User: The target is a MazG-like family protein from Enterococcus, possibly just one domain of it.
Target sequence: MDELITKVEQWAKDKGLNQADPKEQFLKVAEEFGEIASAMARSNDELFKDSVGDVIVTLIILSMQKGTNVQECLEMAYN
Starting antibody Fv: VH: EVQLEQSGAELMKPGASVKISCKATGYTKKHLDIEWIKQRPGHSLEWIGEIFTLQSKEYYNEKVKGKVTFTADASSNTAYMQLSSLTSEDSAVYYCARDTVDDNYWGQGTTLTVSS VL: DIELTQSPATLSVTPGDSVSLSCRASQSIESSLHWYQQKSHESPRLLIKYASTLQSGIPSRFSGSGSGTDFTLSINSVETEDFGVYFCQQVFKLPRTFGGGTKLDIK

Structure prediction before any mutation:
């Protein structure tokens, strides 16, 4: 998990995605949540996994845009 | 194995428009990120920009502003680059590429020749 | 834009020689530099990511070093298959930019 998060964060920095508008990024999070619901409604296991992964990637980027990181956010919630 | 297959060579007249495709084969994700690179004969590589379908973002090099438009059809795993108002300076090989932390894939290139 | 200056422009060597190719950035790019090889009529092939990380499938005779503004690609004991053009690319800041290339020729 931590290794994949680090890779996504490096990729986002390399591509400049961490500098984009957080409001636009949040709309993409909401869209990807909708895809999870669609996958569940259709019993489509591959779409489900793909959509959950997309939500996680989108949240990682959103966290960076807000000046934090998803690991810090998760640690706060767990503790 | 992921491969990027580009459309064939194009011979165009000045002032025309052309659309180059880049299809990702062996690719099963519903979202596609593709960057585009230009290489004129005897010149270095020039980054044109990148499209990200998950983030709905397109980044363009300022040098190509107004010249280039990226689109994609994620259902067919195909990205497109349209060049407008062609001039002889647009004559080049155009590559699509997919660059991640772990992987780097390039298409075979599409040769564009713009001549009177 | 971040400018990358590669030197020398051309390097003529005999197979078995060891060589170093230079890439200098106009400002610090930390370790955010990639190296590519391009052979005649082929797409670029990634050799090194992040200044020093050798990519899978690339022979161990290739190595990269440097950080900040000065970077080096080293080829220990050049083989005939290594001739071609080598480009550096920075991925620190958009737009991504490439160096002018170093052509590695047979002497």
């Amino acid at each position: 998990m931590d290794e994949l998060i680090t890779k996504v964060e490096q990729w986002a920095k390399d591509k400049g995605l961490n500098q984009a508008d957080p409001k636009e990024q949040f709309l993409k999070v909401a869209e990807e949540f909708g895809e999870i619901a669609s996958a569940m409604a259709r019993s489509n296991d591959e779409l489900f996994k793909d959509s959950v992964g997309d939500v996680i990637v989108t949240l990682i980027i959103l966290s960076m845009q807000k000046g934090t990181n998803v690991q810090e956010c998760l640690e706060m919630a767990y503790n | 194995e992921v491969q990027l297959e580009q459309s064939g060579a194009e011979l165009m007249k000045p002032g025309a428009s052309v659309k180059i495709s880049c299809k990702a084969t062996g690719y099963t994700k519903k979202h596609l990120d593709i960057e585009w690179i230009k290489q004129r004969p005897g010149h270095s590589l020039e980054w044109i920009g990148e499209i990200f379908t998950l983030q709905s973002k397109e980044y363009y090099n300022e040098k190509v502003k107004g010249k280039v438009t990226f689109t994609a059809d994620a259902s067919s795993n195909t990205a497109y680059m349209q060049l407008s108002s062609l001039t002889s300076e647009d004559s080049a090989v155009y590559y699509c590429a997919r660059d991640t932390v772990d992987d780097n894939y390039w298409g075979q290139g599409t040769t564009l020749t713009v001549s009177s | 834009d971040i400018e990358l200056t590669q030197s020398p422009a051309t390097l003529s060597v005999t197979p078995g020689d060891s060589v170093s190719l230079s890439c200098r950035a106009s400002q610090s790019i930390e370790s955010s530099l990639h190296w590519y090889q391009q052979k005649s009529h082929e797409s670029p092939r990634l050799l090194i990511k992040y200044a020093s990380t050798l990519q899978s499938g690339i022979p161990s005779r290739f190595s990269g070093s440097g950080s900040g503004t000065d970077f080096t690609l080293s080829i220990n004991s050049v083989e005939t298959e290594d001739f071609g053009v080598y480009f550096c690319q920075q991925v620190f800041k958009l737009p991504r930019t490439f160096g002018g290339g170093t052509k590695l020729d047979i002497k």
Where is the site?

Model: It is mostly helical, spanning a stretch from Lys7 to Leu17 and residues further along such as Lys28 and Asp54. Nothing here is measured; all structures and outcomes are predictions. Antibody residues carry H: or L: for the heavy or light chain, target residues have no prefix, and numbering runs sequentially along each chain.

User: The first trial puts glutamate in place of H:Asp33, which grazes Trp11, and lysine in place of H:Glu35, which grazes Lys15. Is affinity better than at the start?

Model: No, predicted affinity is poorer, and no reliable pose emerges. A lysine near Lys15 may be repelled, but the changes cannot be judged separately. The starting design remains the current lead.

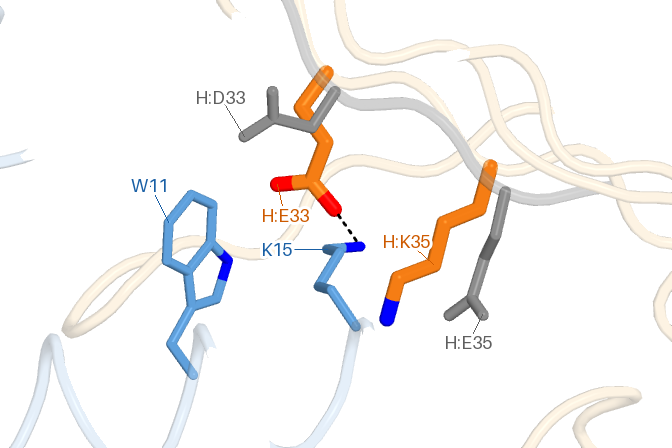
Glutamate in place of H:Asp33 and lysine in place of H:Glu35, by Trp11 and Lys15, with old side chains gray, new ones orange and target residues blue. In every panel, a dashed line is a polar contact in that particular model; the text counts only contacts that most of the models share.

User: H:Lys30 forms salt bridges with Glu32 and Asp54 and touches Glu35, Leu47 and Asp50. Is threonine in its place likely to harm binding?

Model: Yes, it is predicted to be very harmful, leaving no dependable pose. This design may rely on that positive charge at the acidic patch.

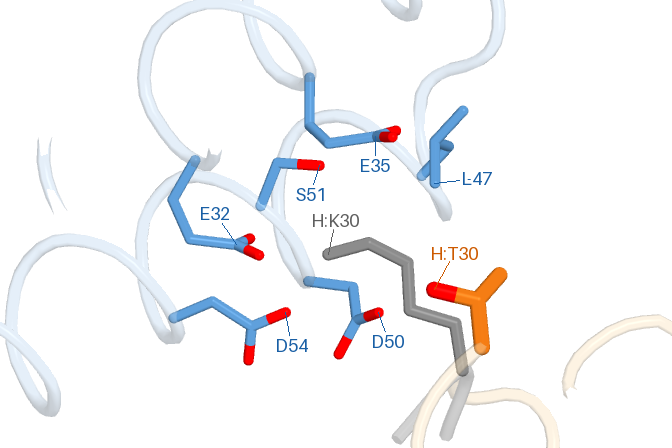
Threonine in place of H:Lys30, by Glu32, Asp50 and Asp54.

User: H:Gln55 rests against Leu17 and Ile61. Is glutamate in its place better, worse or a tie?

Model: A predicted tie, so it is not kept. Similar in shape, glutamate preserves the packing and hydrogen-bonds to Gln25. Gains elsewhere, including H:Asp33 pairing with Lys15, may be offset by losses such as the H:Lys57 salt bridge to Glu24.

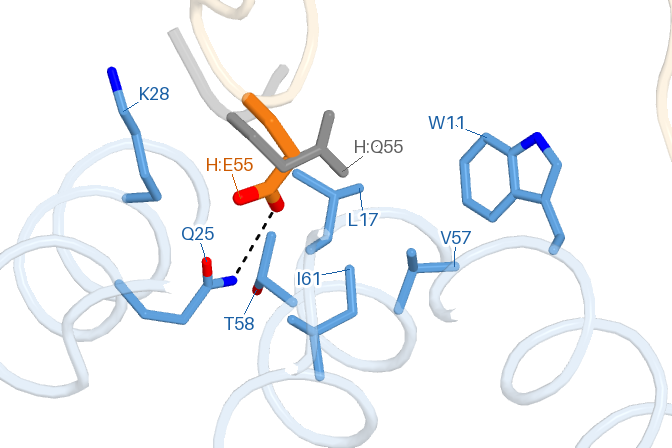
Glutamate in place of H:Gln55, by Leu17, Gln25 and Ile61.

User: H:Glu50 makes a salt bridge with Lys15. Does tryptophan in its place improve affinity?

Model: No, computed affinity is about equal, and the current lead stands. Tryptophan still lies against Lys15, while H:Asp33 takes over the salt bridge, which may compensate.

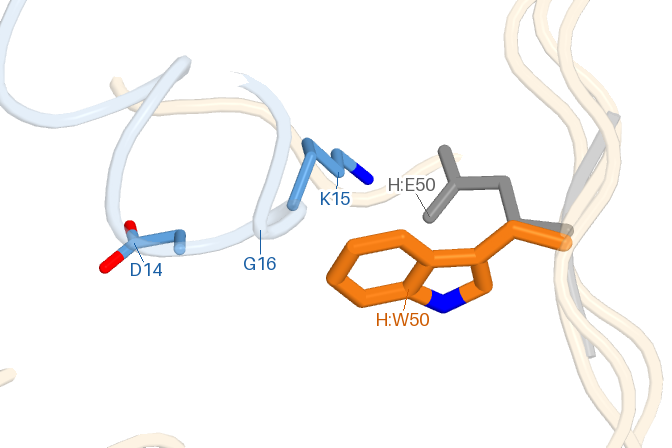
Tryptophan in place of H:Glu50, by Lys15.

User: Take phenylalanine in place of H:Gln55, next to Leu17 and Ile61, with tryptophan in place of L:Leu94, which brushes Asp14, Lys15 and Gly16. Is that harmful?

Model: Yes, severely so in the prediction, and the complex cannot be modelled with confidence. Either larger side chain could crowd the interface.

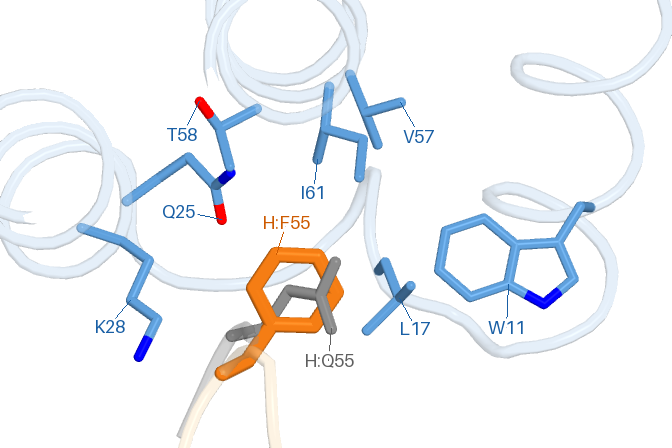
Phenylalanine in place of H:Gln55, by Leu17, Gln25 and Ile61.

User: Now the same phenylalanine comes with leucine in place of L:Tyr50, which lies against Gln10 and hydrogen-bonds to Asp14. How would you tag it?

Model: Far worse by prediction, again without a reliable pose. The shared phenylalanine is suspect, but leucine also removes the tyrosine's hydroxyl, so the cause stays open.

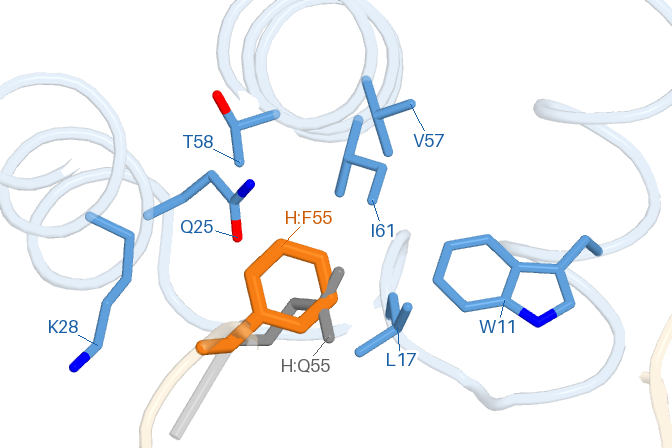
Phenylalanine in place of H:Gln55, by Leu17, Lys28 and Ile61.

User: Serine goes in place of H:Thr53, which hardly reaches Lys28, and leucine in place of H:Val101, which sits against Lys7 and Trp11. Is affinity better?

Model: No, it is expected to be much poorer, and the pose is uncertain. Leucine may be too long for that spot, though serine could contribute.

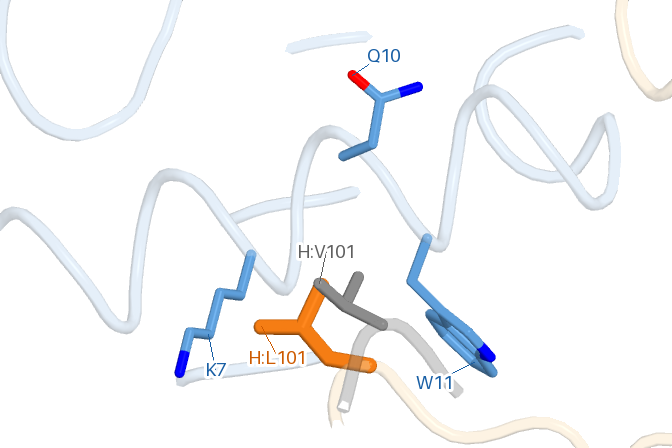
Leucine in place of H:Val101, laid onto the earlier design's pose, by Lys7, Gln10 and Trp11.

User: Next is glycine in place of H:Lys29, which skims Asp50, with histidine in place of L:Arg96, which presses against Lys15. Is this likely to hurt?

Model: No, a large benefit is predicted, and this becomes the current lead. Histidine hydrogen-bonds to the Asp14 backbone, H:Glu35 gains a salt bridge to Lys15, and glycine still only skims Asp50. Removing a positive charge beside Lys15 plausibly helps, but glycine may also reshape its loop, so neither takes sole credit.

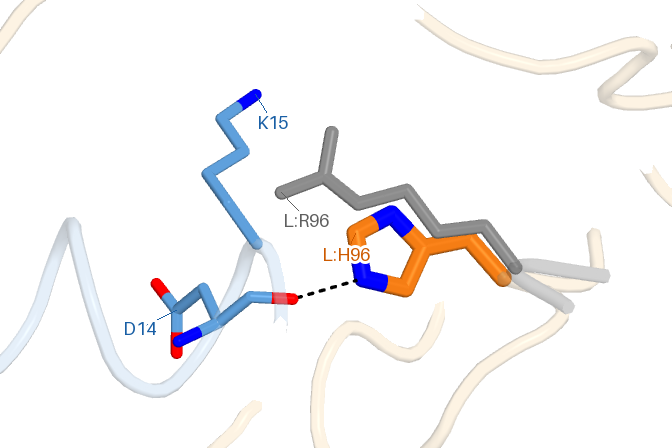
Histidine in place of L:Arg96, by Asp14 and Lys15.

User: H:Lys30 now pairs with Glu32, Asp50 and Asp54. On this design, is threonine in its place better, worse or a tie?

Model: A predicted tie, and lysine stays. Threonine hydrogen-bonds to Asp50 and Asp54. Since this change was very costly before, the new lead probably depends less on the charge, perhaps through a better fit around Lys15 or a more flexible loop.

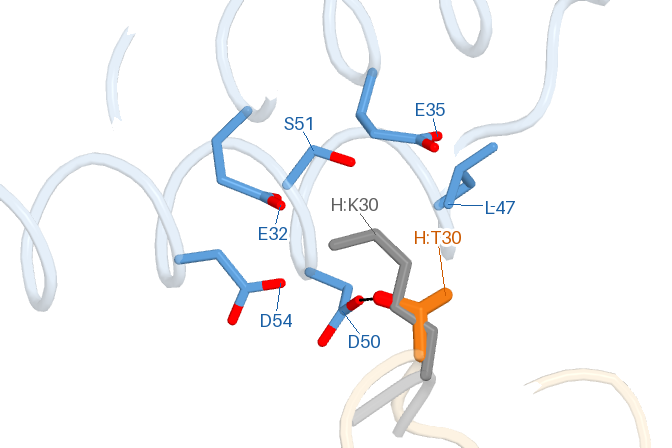
Threonine in place of H:Lys30, by Glu32, Asp50 and Asp54.

User: Does threonine in place of L:Tyr50, the partner of Gln10 and Asp14, give better affinity than the current lead?

Model: No, modelled affinity is much poorer. Threonine makes no lasting contact with the target. It is probably too short to supply either the ring's packing or the hydrogen bond to Asp14.

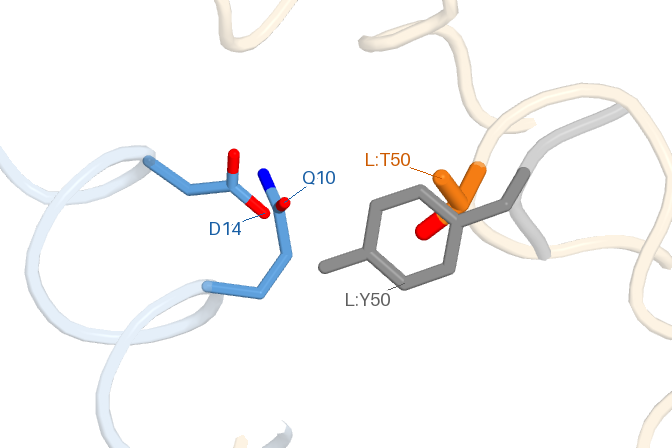
Threonine in place of L:Tyr50, by Gln10 and Asp14.

User: H:Leu54 touches Glu32 and Asp54, and its backbone bonds to Lys28. Is tryptophan in its place harmful, together with alanine in place of L:Leu94, which brushes Asp14 through Gly16?

Model: Yes, the pair is predicted to be very damaging, with no trustworthy pose. Tryptophan may not fit against the helices, but alanine's share is unknown.

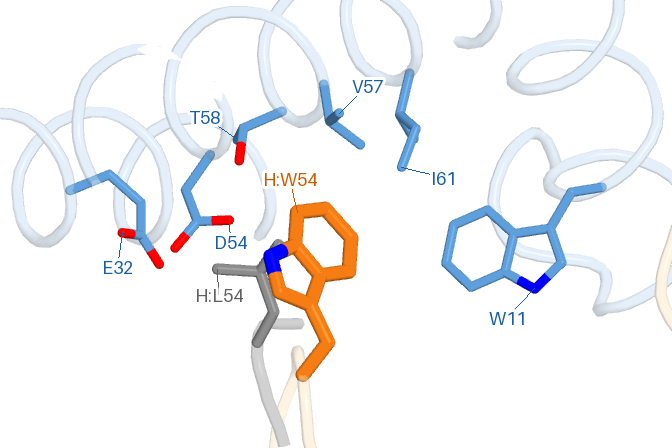
Tryptophan in place of H:Leu54, by Glu32, Asp54 and Val57.

User: H:Tyr59 leans on Leu17. Which tag does arginine in its place get?

Model: Worse, by prediction. Arginine hydrogen-bonds to the Gly16 backbone but gives up Leu17. The polar bond apparently does not repay the lost hydrophobic packing.

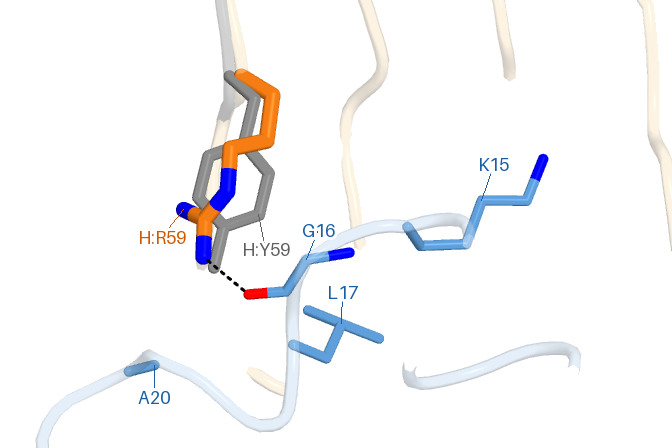
Arginine in place of H:Tyr59, by Gly16 and Leu17.

User: Does glutamine in place of that same H:Tyr59, plus serine in place of H:Thr53 near Lys28, raise affinity?

Model: No, computed affinity is poorer. Serine stays marginal, while glutamine bonds to the Lys15 backbone and leaves Leu17. That echoes arginine and suggests the ring matters, although serine's effect is not isolated.

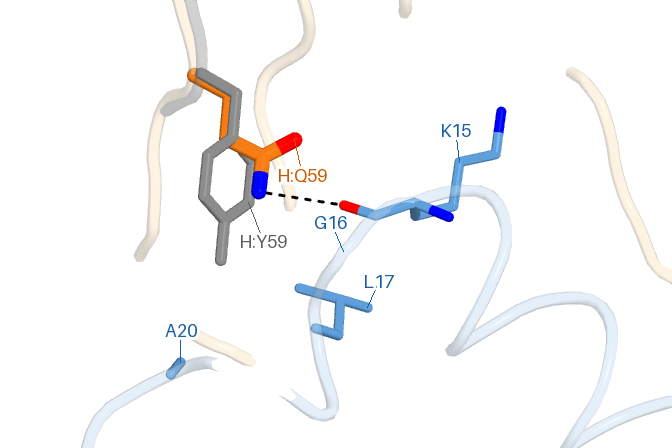
Glutamine in place of H:Tyr59, by Lys15 and Leu17.

User: H:Phe52 nestles against Trp11, Lys15 and Leu17. Is tyrosine in its place likely to be harmful?

Model: Yes, strongly so in the prediction. Tyrosine touches the same residues, and H:Glu50 loses its packing against Lys15. The contacts hardly explain so large a drop; perhaps the hydroxyl is squeezed in without a partner.

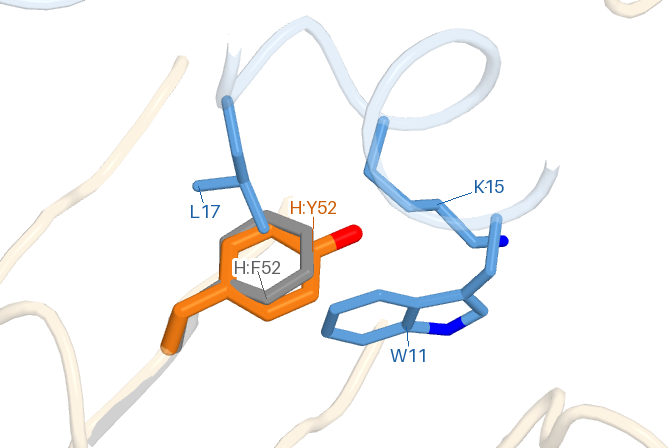
Tyrosine in place of H:Phe52, by Trp11, Lys15 and Leu17.

User: And leucine in place of H:Phe52, among those same neighbours: better, worse or a tie?

Model: Better, as predicted, and it becomes the current lead. Leucine keeps Lys15 and Leu17 but releases Trp11. H:Asp33 now hydrogen-bonds to Trp11 and pairs with Lys15, and H:Leu54 reaches Val57, though H:Lys30 loses Glu32, Glu35 and Leu47. A smaller nonpolar side chain may let its neighbours settle closer, which would also fit the tyrosine result.

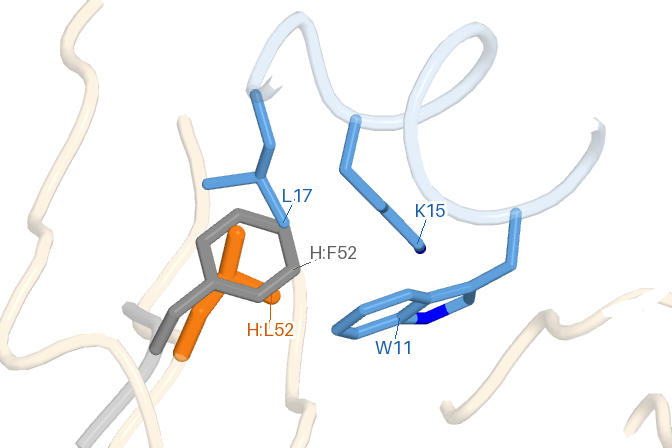
Leucine in place of H:Phe52, by Trp11, Lys15 and Leu17.

User: H:Gln55 now hydrogen-bonds to Gln25 as well as touching Leu17 and Ile61. Does glutamate in its place improve affinity here?

Model: Yes, predicted affinity is better, making this the current lead. Glutamate keeps the same contacts, and H:Leu54 lets go of Glu32, so the contacts do not explain the gain. The negative charge might suit nearby Lys28, but the earlier tie shows that any benefit depends on the rest of the design.

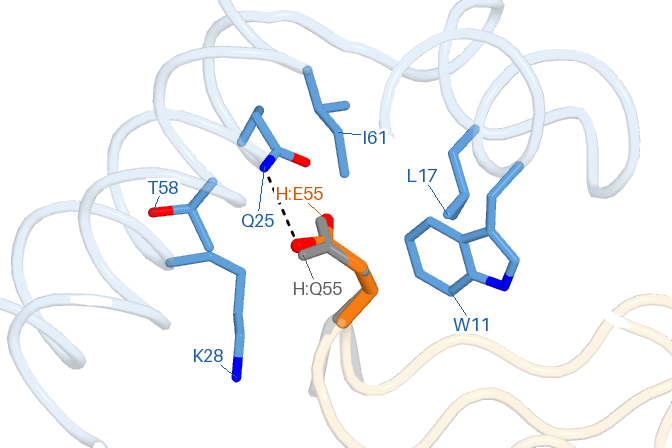
Glutamate in place of H:Gln55, by Leu17, Gln25, Lys28 and Ile61.

User: Which design is best overall?

Model: That one, which is predicted to bind far better than the start and has a confidently modelled interface. It carries H:Gly29, H:Leu52, H:Glu55 and L:His96.
Final sequence: VH: EVQLEQSGAELMKPGASVKISCKATGYTGKHLDIEWIKQRPGHSLEWIGEILTLESKEYYNEKVKGKVTFTADASSNTAYMQLSSLTSEDSAVYYCARDTVDDNYWGQGTTLTVSS VL: DIELTQSPATLSVTPGDSVSLSCRASQSIESSLHWYQQKSHESPRLLIKYASTLQSGIPSRFSGSGSGTDFTLSINSVETEDFGVYFCQQVFKLPHTFGGGTKLDIK

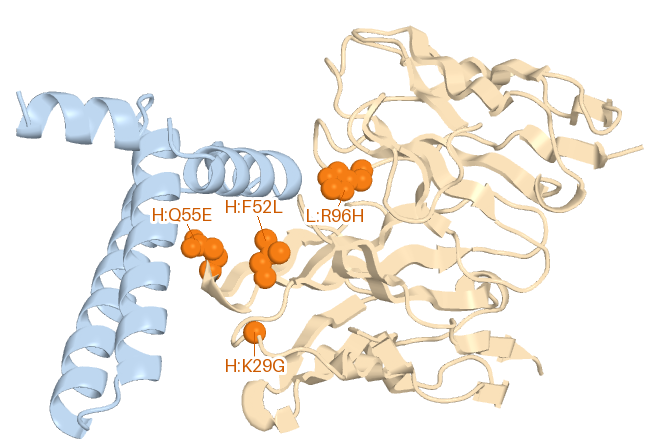
The whole final complex, with the target pale blue, the binder pale orange and side chains that differ from the start as orange spheres.

User: What does this target want from a binder?

Model: The predictions favor acidic partners around Lys15, supplied by H:Asp33 and H:Glu35, with H:Glu50 replaceable by tryptophan in the starting design. They favor histidine over arginine at L:96, at least alongside glycine at H:29. Around Leu17 they favor a compact hydrophobe at H:52, tyrosine at H:59 and, in the final setting, glutamate at H:55. L:Tyr50 supplies the ring and hydroxyl for Gln10 and Asp14.

H:Leu54 and H:Ser56 hold Lys28, H:Lys57 pairs with Glu24, and H:Val101 and H:Asp102 cover Lys7, though none is tested alone. The acidic patch at Asp50 and Asp54 takes lysine at H:30, or threonine in a suitable background.

The predictions argue against tyrosine at H:52, shortening L:Tyr50, and trading Leu17 packing for backbone hydrogen bonds. More tentatively, since the evidence comes from paired changes, they disfavor positive charge beside Lys15 and added bulk at H:54, H:55, H:101 or L:94.